The target is a non-specific serine/threonine protein kinase from Pentapetalae.

Target sequence: MSSIAISYGENGPVFCGLKSDGSHLVTCYGSNSAIIYGTPAHFPFMGLTAGDGFVCGLLVDSNQPYCWGSSRYVQMGVPQPMIKGAEYLEISAGDYHLCGLREPLTGRLRNYSLVDCWGYNMTRSYRFDGQLQSISAGSEFNCGLFSQNRTVFCWGMKLVAG

Starting minibinder: MTREEILEAFKKDVEKHIKDAIESIEWIKKNIPDGELQKNSIKLVLSNLGVNIELAAIEMLEDLEDLEK

Folding the sequences together gives this model.
Amino acid sequence: MSSIAISYGENGPVFCGLKSDGSHLVTCYGSNSAIIYGTPAHFPFMGLTAGDGFVCGLLVDSNQPYCWGSSRYVQMGVPQPMIKGAEYLEISAGDYHLCGLREPLTGRLRNYSLVDCWGYNMTRSYRFDGQLQSISAGSEFNCGLFSQNRTVFCWGMKLVAG
Amino acid sequence: MTREEILEAFKKDVEKHIKDAIESIEWIKKNIPDGELQKNSIKLVLSNLGVNIELAAIEMLEDLEDLEK
Repeated sequence: MSSIAISYGENGPVFCGLKSDGSHLVTCYGSNSAIIYGTPAHFPFMGLTAGDGFVCGLLVDSNQPYCWGSSRYVQMGVPQPMIKGAEYLEISAGDYHLCGLREPLTGRLRNYSLVDCWGYNMTRSYRFDGQLQSISAGSEFNCGLFSQNRTVFCWGMKLVAG
Repeated sequence: MTREEILEAFKKDVEKHIKDAIESIEWIKKNIPDGELQKNSIKLVLSNLGVNIELAAIEMLEDLEDLEK
């Protein structure tokens, strides 16, 4: 996940970054007051992602997403109880949604991957056949990279076959 | 494990997932106001329940297949 995120939107850009001093604390700069004043002062993050009007980080201690700012479609804070007990390897935001790649399954289920998405027209849990290495959200679609064969699979509303 | 134990484990797993989903929906209706966020929250809980049941079934079927080897 990236140590920097840029939120665009009607209320102007905001740039957020993780401090390089090893604290994993976030600093934000910009014109969006909901993001600036909502920035958590003491939550360490492993990485950041941003959508239209909001920023999310993956909490170091709990592997839970924490979002701040404003959104009609993405819950601010930790999205309990929808994903109670879920832990994530990474999160990625589109303009109006957030996806998380779950921690690897074990035992008989180890060759499946789980992805949870929530937000505008993207609210669903997915089970994929194969181990996903990473995910990335676009504006209205998502892609995942399978680790074993290095193939990309994409899903969402506005996909054009290429 | 015996066939009976495998089937009972599946039943208990599904019952737990259903209980967790009901508790989550009750919390959502109490703490998130009516609107788009509430609807999306409930939708995700139900979608997650479906995936959890599917995973429980996959485990059961693989356990049963191993029993027949």

All structures here are computed rather than measured, so every effect on binding is a prediction.

The binder is altered by L44F+V45F, and its predicted grip on the target is greatly loosened. In the starting design, which serves as the baseline, L44 on the binder's second helix nestles among target M82, W118, T123 and R124, while its neighbor V45 only grazes target M82. With both phenylalanines, no reliable bound arrangement emerges. The rings may be too bulky, though neither can be blamed separately.

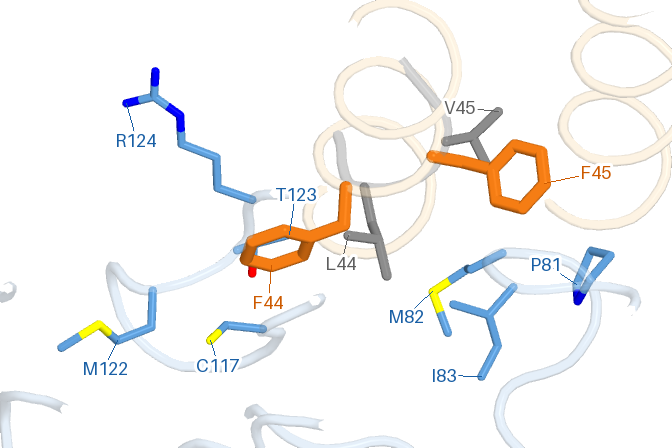
L44F+V45F is laid onto the earlier design's pose, with old side chains gray, new ones orange, and target residues including M82, T123 and R124 blue. Each close-up shows one of several predicted models, with close polar atoms joined by dashes; only those that persist from model to model count as bonds in the text.

Following N31T+K39I, the complex shows improved predicted binding, and this variant becomes the baseline. Neither position 31 in the first helix nor 39 in the second touches the target consistently, before or after. Elsewhere, binder D20 gains a salt bridge to target K84 and binder I32 meets target Q75, while binder K43 and I58 leave target T123 and L109, respectively. Any benefit appears to be indirect.

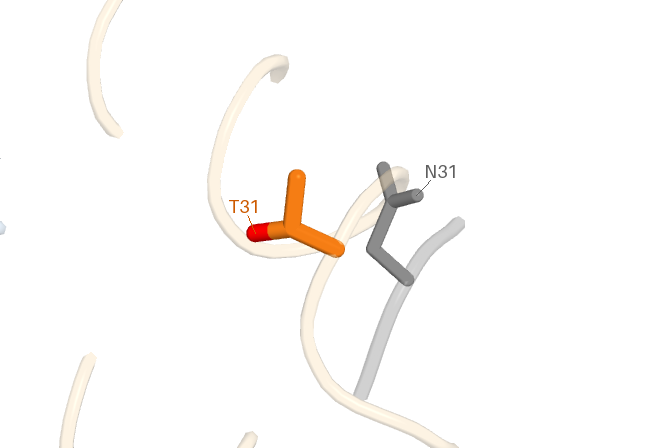
N31T is shown with no target residue close enough to draw.

The S47Q+E59D variant looks, in prediction, like a far worse binder than the baseline. On the second helix, S47 lies against target R124 and hydrogen-bonds to the backbone of target S125, while E59 rests on target L109. The variant cannot be placed with confidence. A bond to backbone demands a close approach, which glutamine may be too long to allow, but E59D could also contribute.

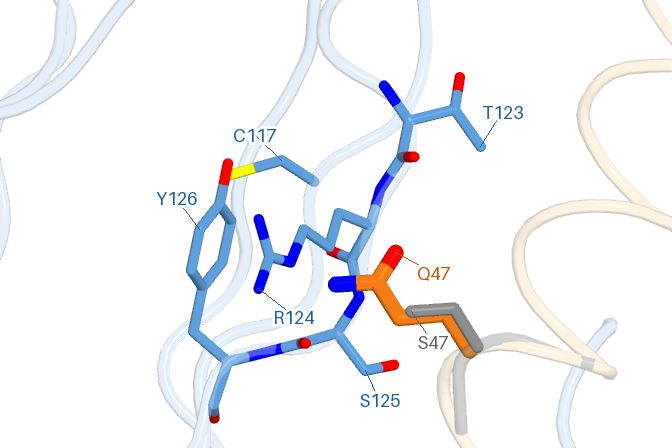
S47Q is laid onto the earlier design's pose beside target R124, S125 and Y126.

Against the target, E23A+S47N is predicted to make a far worse binder. Alanine removes the salt bridge from E23, in the first helix, to target K84. Asparagine at 47 keeps the bond to the target S125 backbone, and binder N48 gains a hydrogen bond to the same residue, yet binder L37 parts from target V74 and binder I58 from target R127. The lost charge pair or a shift around the larger side chain could be responsible.

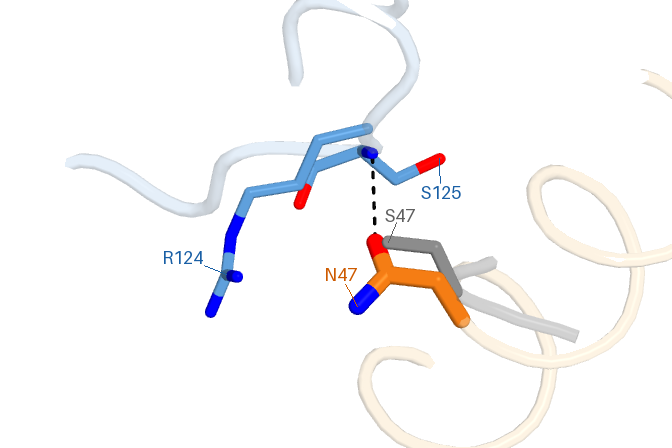
S47N is shown with target R124 and S125.

For E36L+D63H, the computed call is no appreciable difference, and the baseline stands. Near the start of the second helix, leucine settles against target Y73, which E36 only brushed. At the far end, histidine replaces the salt bridge from D63 to target R108 with a hydrogen bond, and binder E62 lets go of that arginine. These changes may be minor, or they may cancel.

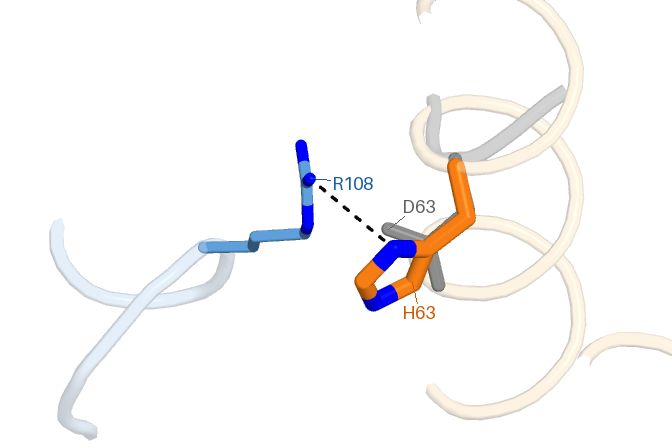
D63H is shown beside target R108.

The binder is altered by L44K+I58V, and its modeled grip is much weakened. Baseline L44 sits among target I83, W118, T123 and R124. Lysine stays in this pocket, adding a salt bridge to target D116 and a hydrogen bond to target S125, but these may not repay the cost of stripping water from its charge. Farther along the helix, valine at 58 keeps target Y112 and trades target R127 for L109, another possible source of the loss.

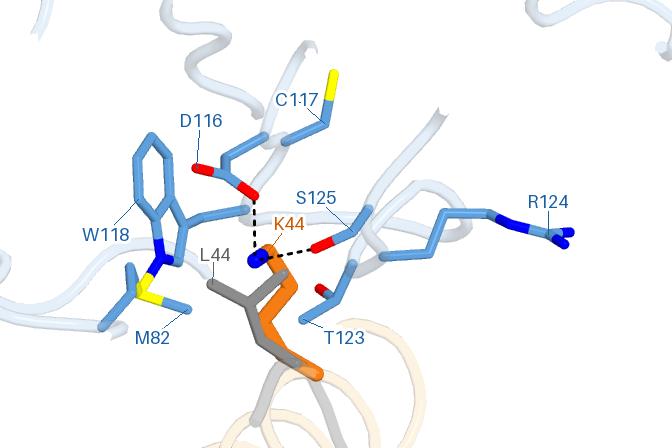
L44K is shown among target residues including D116, W118 and S125.

Following E62A, predicted binding is essentially unchanged, and the mutation is not kept. Alanine still touches target R108 but cannot form the glutamate's salt bridge. That bridge seems dispensable, perhaps because binder D63 and D66 offer other acidic groups nearby.

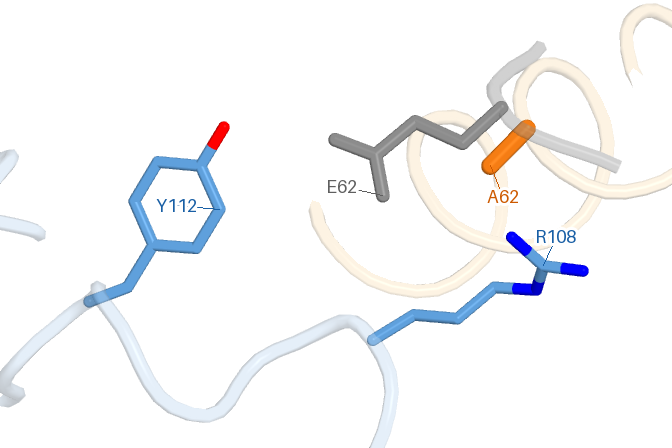
E62A is shown with target R108 and Y112.

The S47K variant is modeled as a far worse binder than the baseline. Lysine still lies against target R124 but loses the hydrogen bond to the target S125 backbone, and a regained contact between binder K43 and target T123 does not compensate. Here position 47 is tested alone. Taken with the glutamine and asparagine variants, the result suggests a need for a small polar side chain, and a positive charge beside arginine may add to the cost.

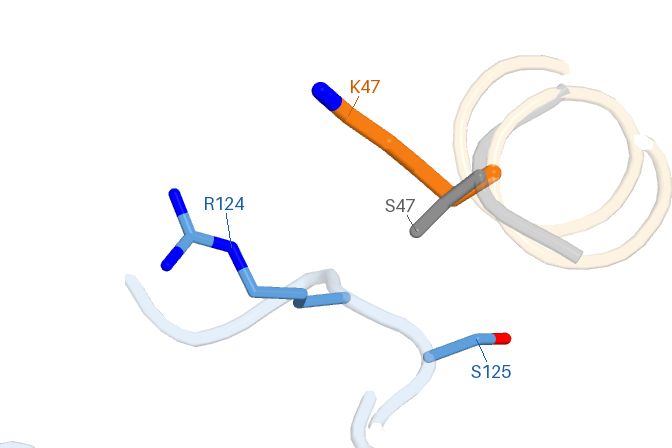
S47K is shown next to target R124 and S125.

Against the target, W27F+E62M makes for a better predicted binder, and both mutations enter the baseline. In the first helix, W27 touched target V78 and hydrogen-bonded to target Q80, whereas phenylalanine has no consistent partner in this model. Methionine at 62 lies along target R108 without a salt bridge. Binder I32 now reaches target M82 and binder L55 reaches target Y112, although binder D63 packs less against target R108. The smaller ring may let the helices settle differently, but credit cannot be assigned to either mutation.

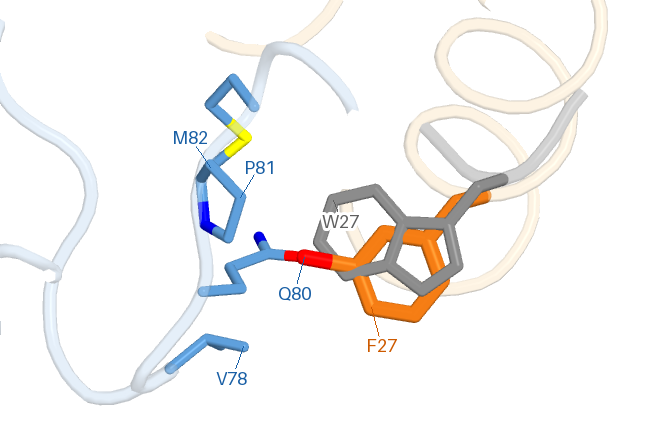
W27F is shown with target V78, Q80, P81 and M82.

For L55I+D63E, the predicted call is worse. On the second helix, L55 fills a largely nonpolar patch formed by target L105, L109, Y112, L114 and R127. Isoleucine, which branches closer to the backbone, no longer reaches target L105, and the longer acid at 63 loses its salt bridge to target R108. Both mutations preserve chemical character, so shape and reach probably matter.

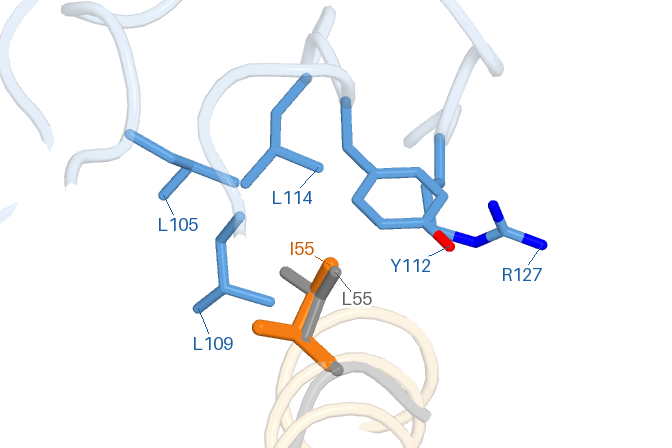
L55I is shown with target L105, L109, Y112, L114 and R127.

Altering the binder by L44T+M62W sharply loosens its expected grip. Of the leucine's pocket partners, threonine retains only target W118, and binder N40 loses its hydrogen bond to target T123. Tryptophan at 62 spreads across target R108, L109 and Y112. A plausible reading is that wider contact near the helix end cannot make up for an underfilled central pocket.

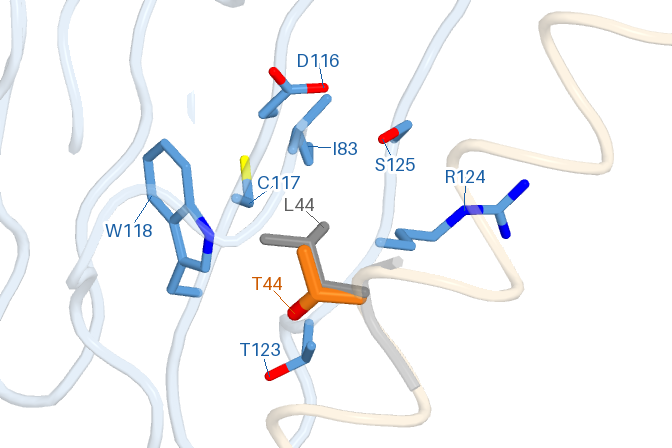
L44T is shown among target residues including I83, W118, T123 and R124.

Following V45I+V51E, the complex shows severely impaired binding in the model. Position 45 still only skims target M82. Glutamate at 51 keeps the valine's contact with target S125 and adds a salt bridge to target R127, but binder N40 separates from target T123 and binder I32 from target M82. Because binder E54 already pairs with that arginine, another acid a helical turn away may bring more repulsion and desolvation than benefit.

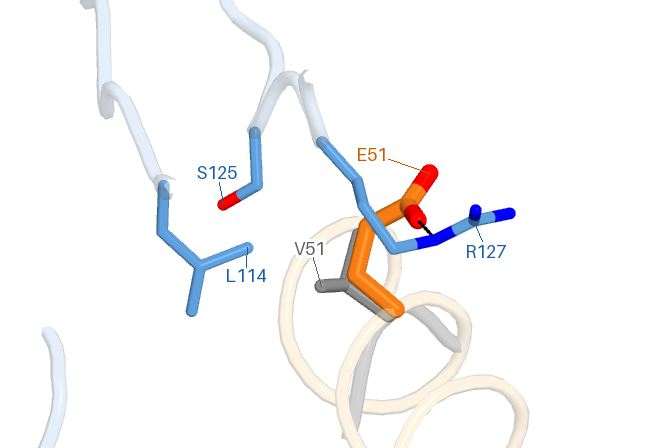
V51E is shown with target L114, S125 and R127.

The S24E+E36I variant is expected to bind less well than the baseline. In the first helix, S24 hydrogen-bonds to the backbone of target K84. Glutamate touches that lysine but gives up the bond, and binder E23 loses its salt bridge and binder D20 its packing there. Isoleucine at 36 gains contact with target Y73. As leucine made that contact in a neutral variant, disturbance around the lysine is the likelier cause.

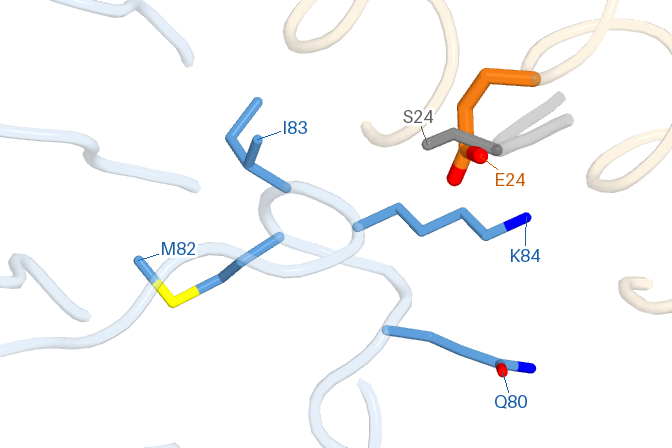
S24E is shown beside target Q80, M82, I83 and K84.

Against the target, L44R+L55P yields a far worse predicted binder. No dependable placement is found once both leucines are removed from their nonpolar sites. Arginine brings bulk and charge to the pocket at target W118, and proline tends to break a helix, so either might suffice.

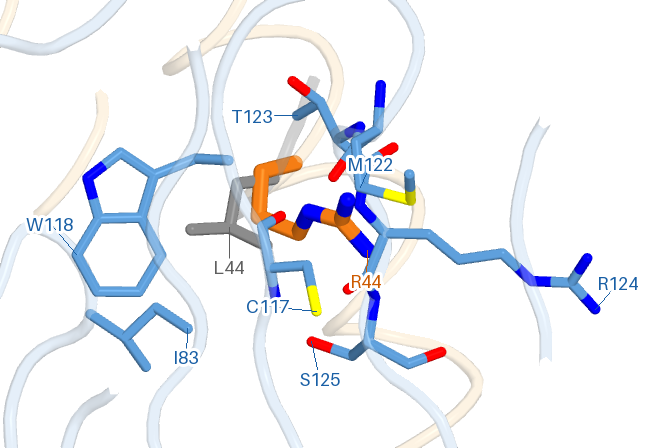
L44R is laid onto the earlier design's pose near target I83, W118, T123 and R124.

For K43E+E54M, the computed call is worse. Position 43 touches target T123 with either charge. Methionine at 54 still lies against target R127 but forfeits the salt bridge, and binder L55 slips off target L105. This charge pair may matter more than the one removed by E62A, although the charge reversal at 43 clouds the comparison.

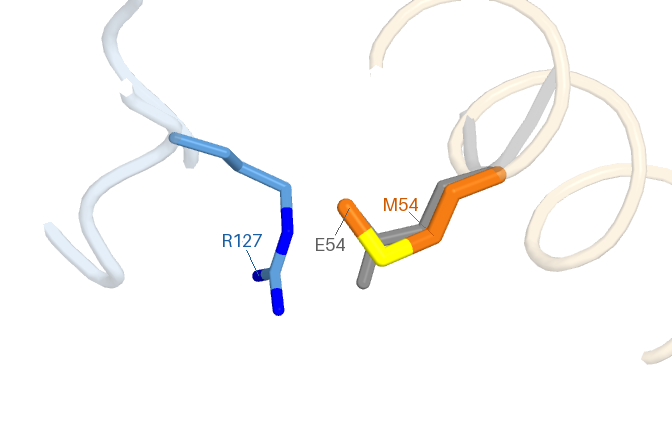
E54M is shown beside target R127.

The binder is altered by E23H+L37Q, and its predicted grip slackens. Histidine at 23 loses the salt bridge to target K84 and scarcely reaches it. Glutamine at 37 keeps the leucine's contacts with target Y73 and V74, adds target R72 and Q75, and hydrogen-bonds to the target S71 backbone, while binder N40 leaves target T123. The added contacts apparently do not cover the losses.

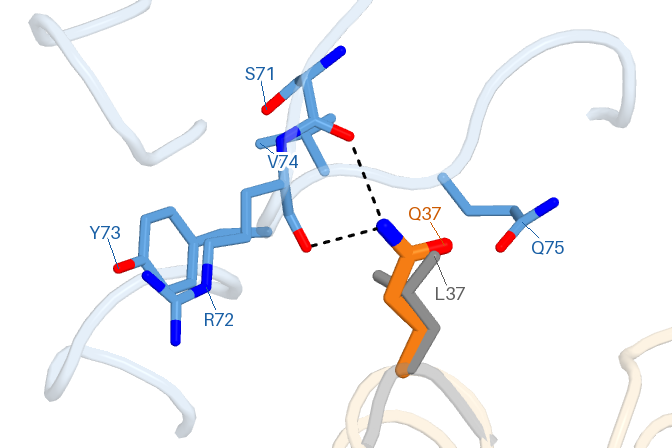
L37Q is shown along target S71, R72, Y73, V74 and Q75.

Following L44S+M62L, modeled binding is greatly impaired. Serine hydrogen-bonds to target W118 but supplies none of the leucine's packing, and binder D20, S24 and I32 lose contacts around target M82 and K84. Leucine at 62 stays against target R108 and adds a hydrogen bond from its own backbone, so the vacated pocket is the more probable cause.

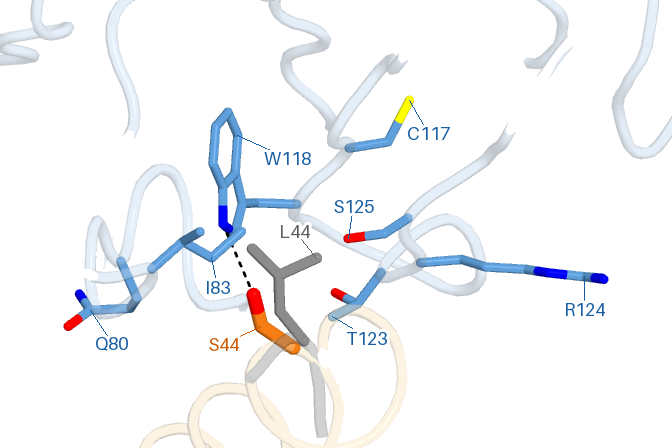
L44S is shown among target residues including I83, W118, T123 and R124.

The M60F variant looks, by prediction, like a better binder than the baseline, and it is kept. Neither methionine nor phenylalanine at this second-helix position has a lasting contact with the target. Binder E59 gains contact with target L109, while binder L55 loses target Y112. These shifts do not clearly explain the gain, and better packing within the binder is only a possibility.

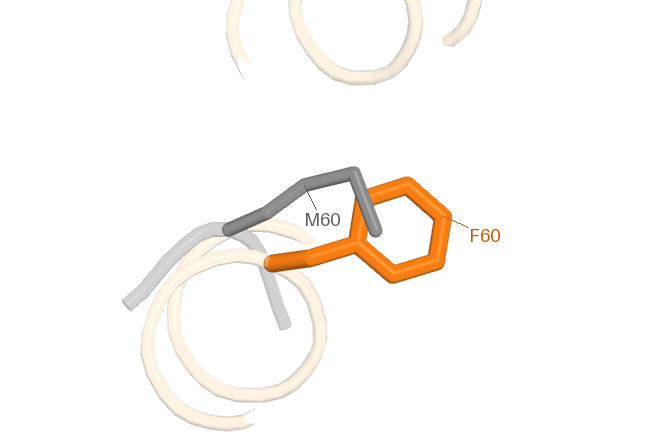
M60F is shown with no target residue near enough to draw.

The best design overall carries W27F+N31T+K39I+M60F+E62M. It is predicted to bind far better than the starting design, with a confidently modeled interface.

Final sequence: MTREEILEAFKKDVEKHIKDAIESIEFIKKTIPDGELQINSIKLVLSNLGVNIELAAIEFLMDLEDLEK

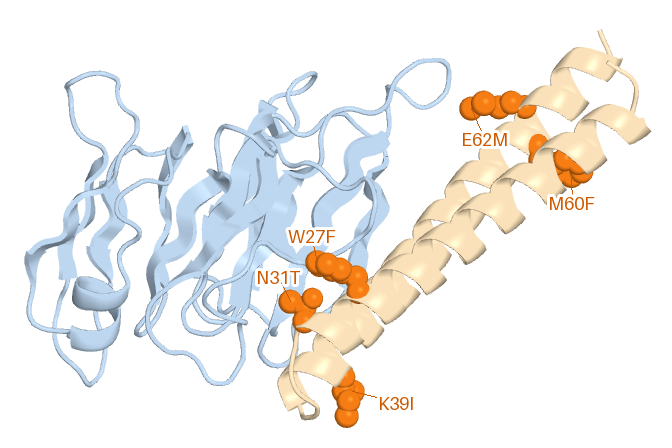
The whole final complex is shown with the target pale blue, the binder pale orange, and side chains that differ from the start as orange spheres.

The predictions favor a binder whose second helix presents leucine at 44, in the pocket around target I83, W118, T123 and R124, and leucine at 55, against target L105, L109 and L114. Between them, they favor a small serine at 47 bonded to the target S125 backbone, a compact nonpolar valine at 51, and an acid at 54 paired with target R127. On the first helix, the acids D20 and E23 and the small S24 hold target K84. In the final model, binder F27, I28, T31 and I32 gather around target M82, binder L37 covers target Y73 to Q75, and binder N40 bonds to target T123. Near target R108 there is more freedom: binder D63 and D66 supply salt bridges, and position 62 needs no charge.

The predictions disfavor larger side chains at 47, most directly lysine. They also disfavor every variant with an aromatic, charged or small polar residue at 44, as well as those replacing S24, E23, V51, E54 or L55, although each of these carries a second mutation. A new salt bridge or hydrogen bond is no assurance of stronger predicted binding. The favored variants leave the central contacts intact and change residues at the rim of the interface or away from it.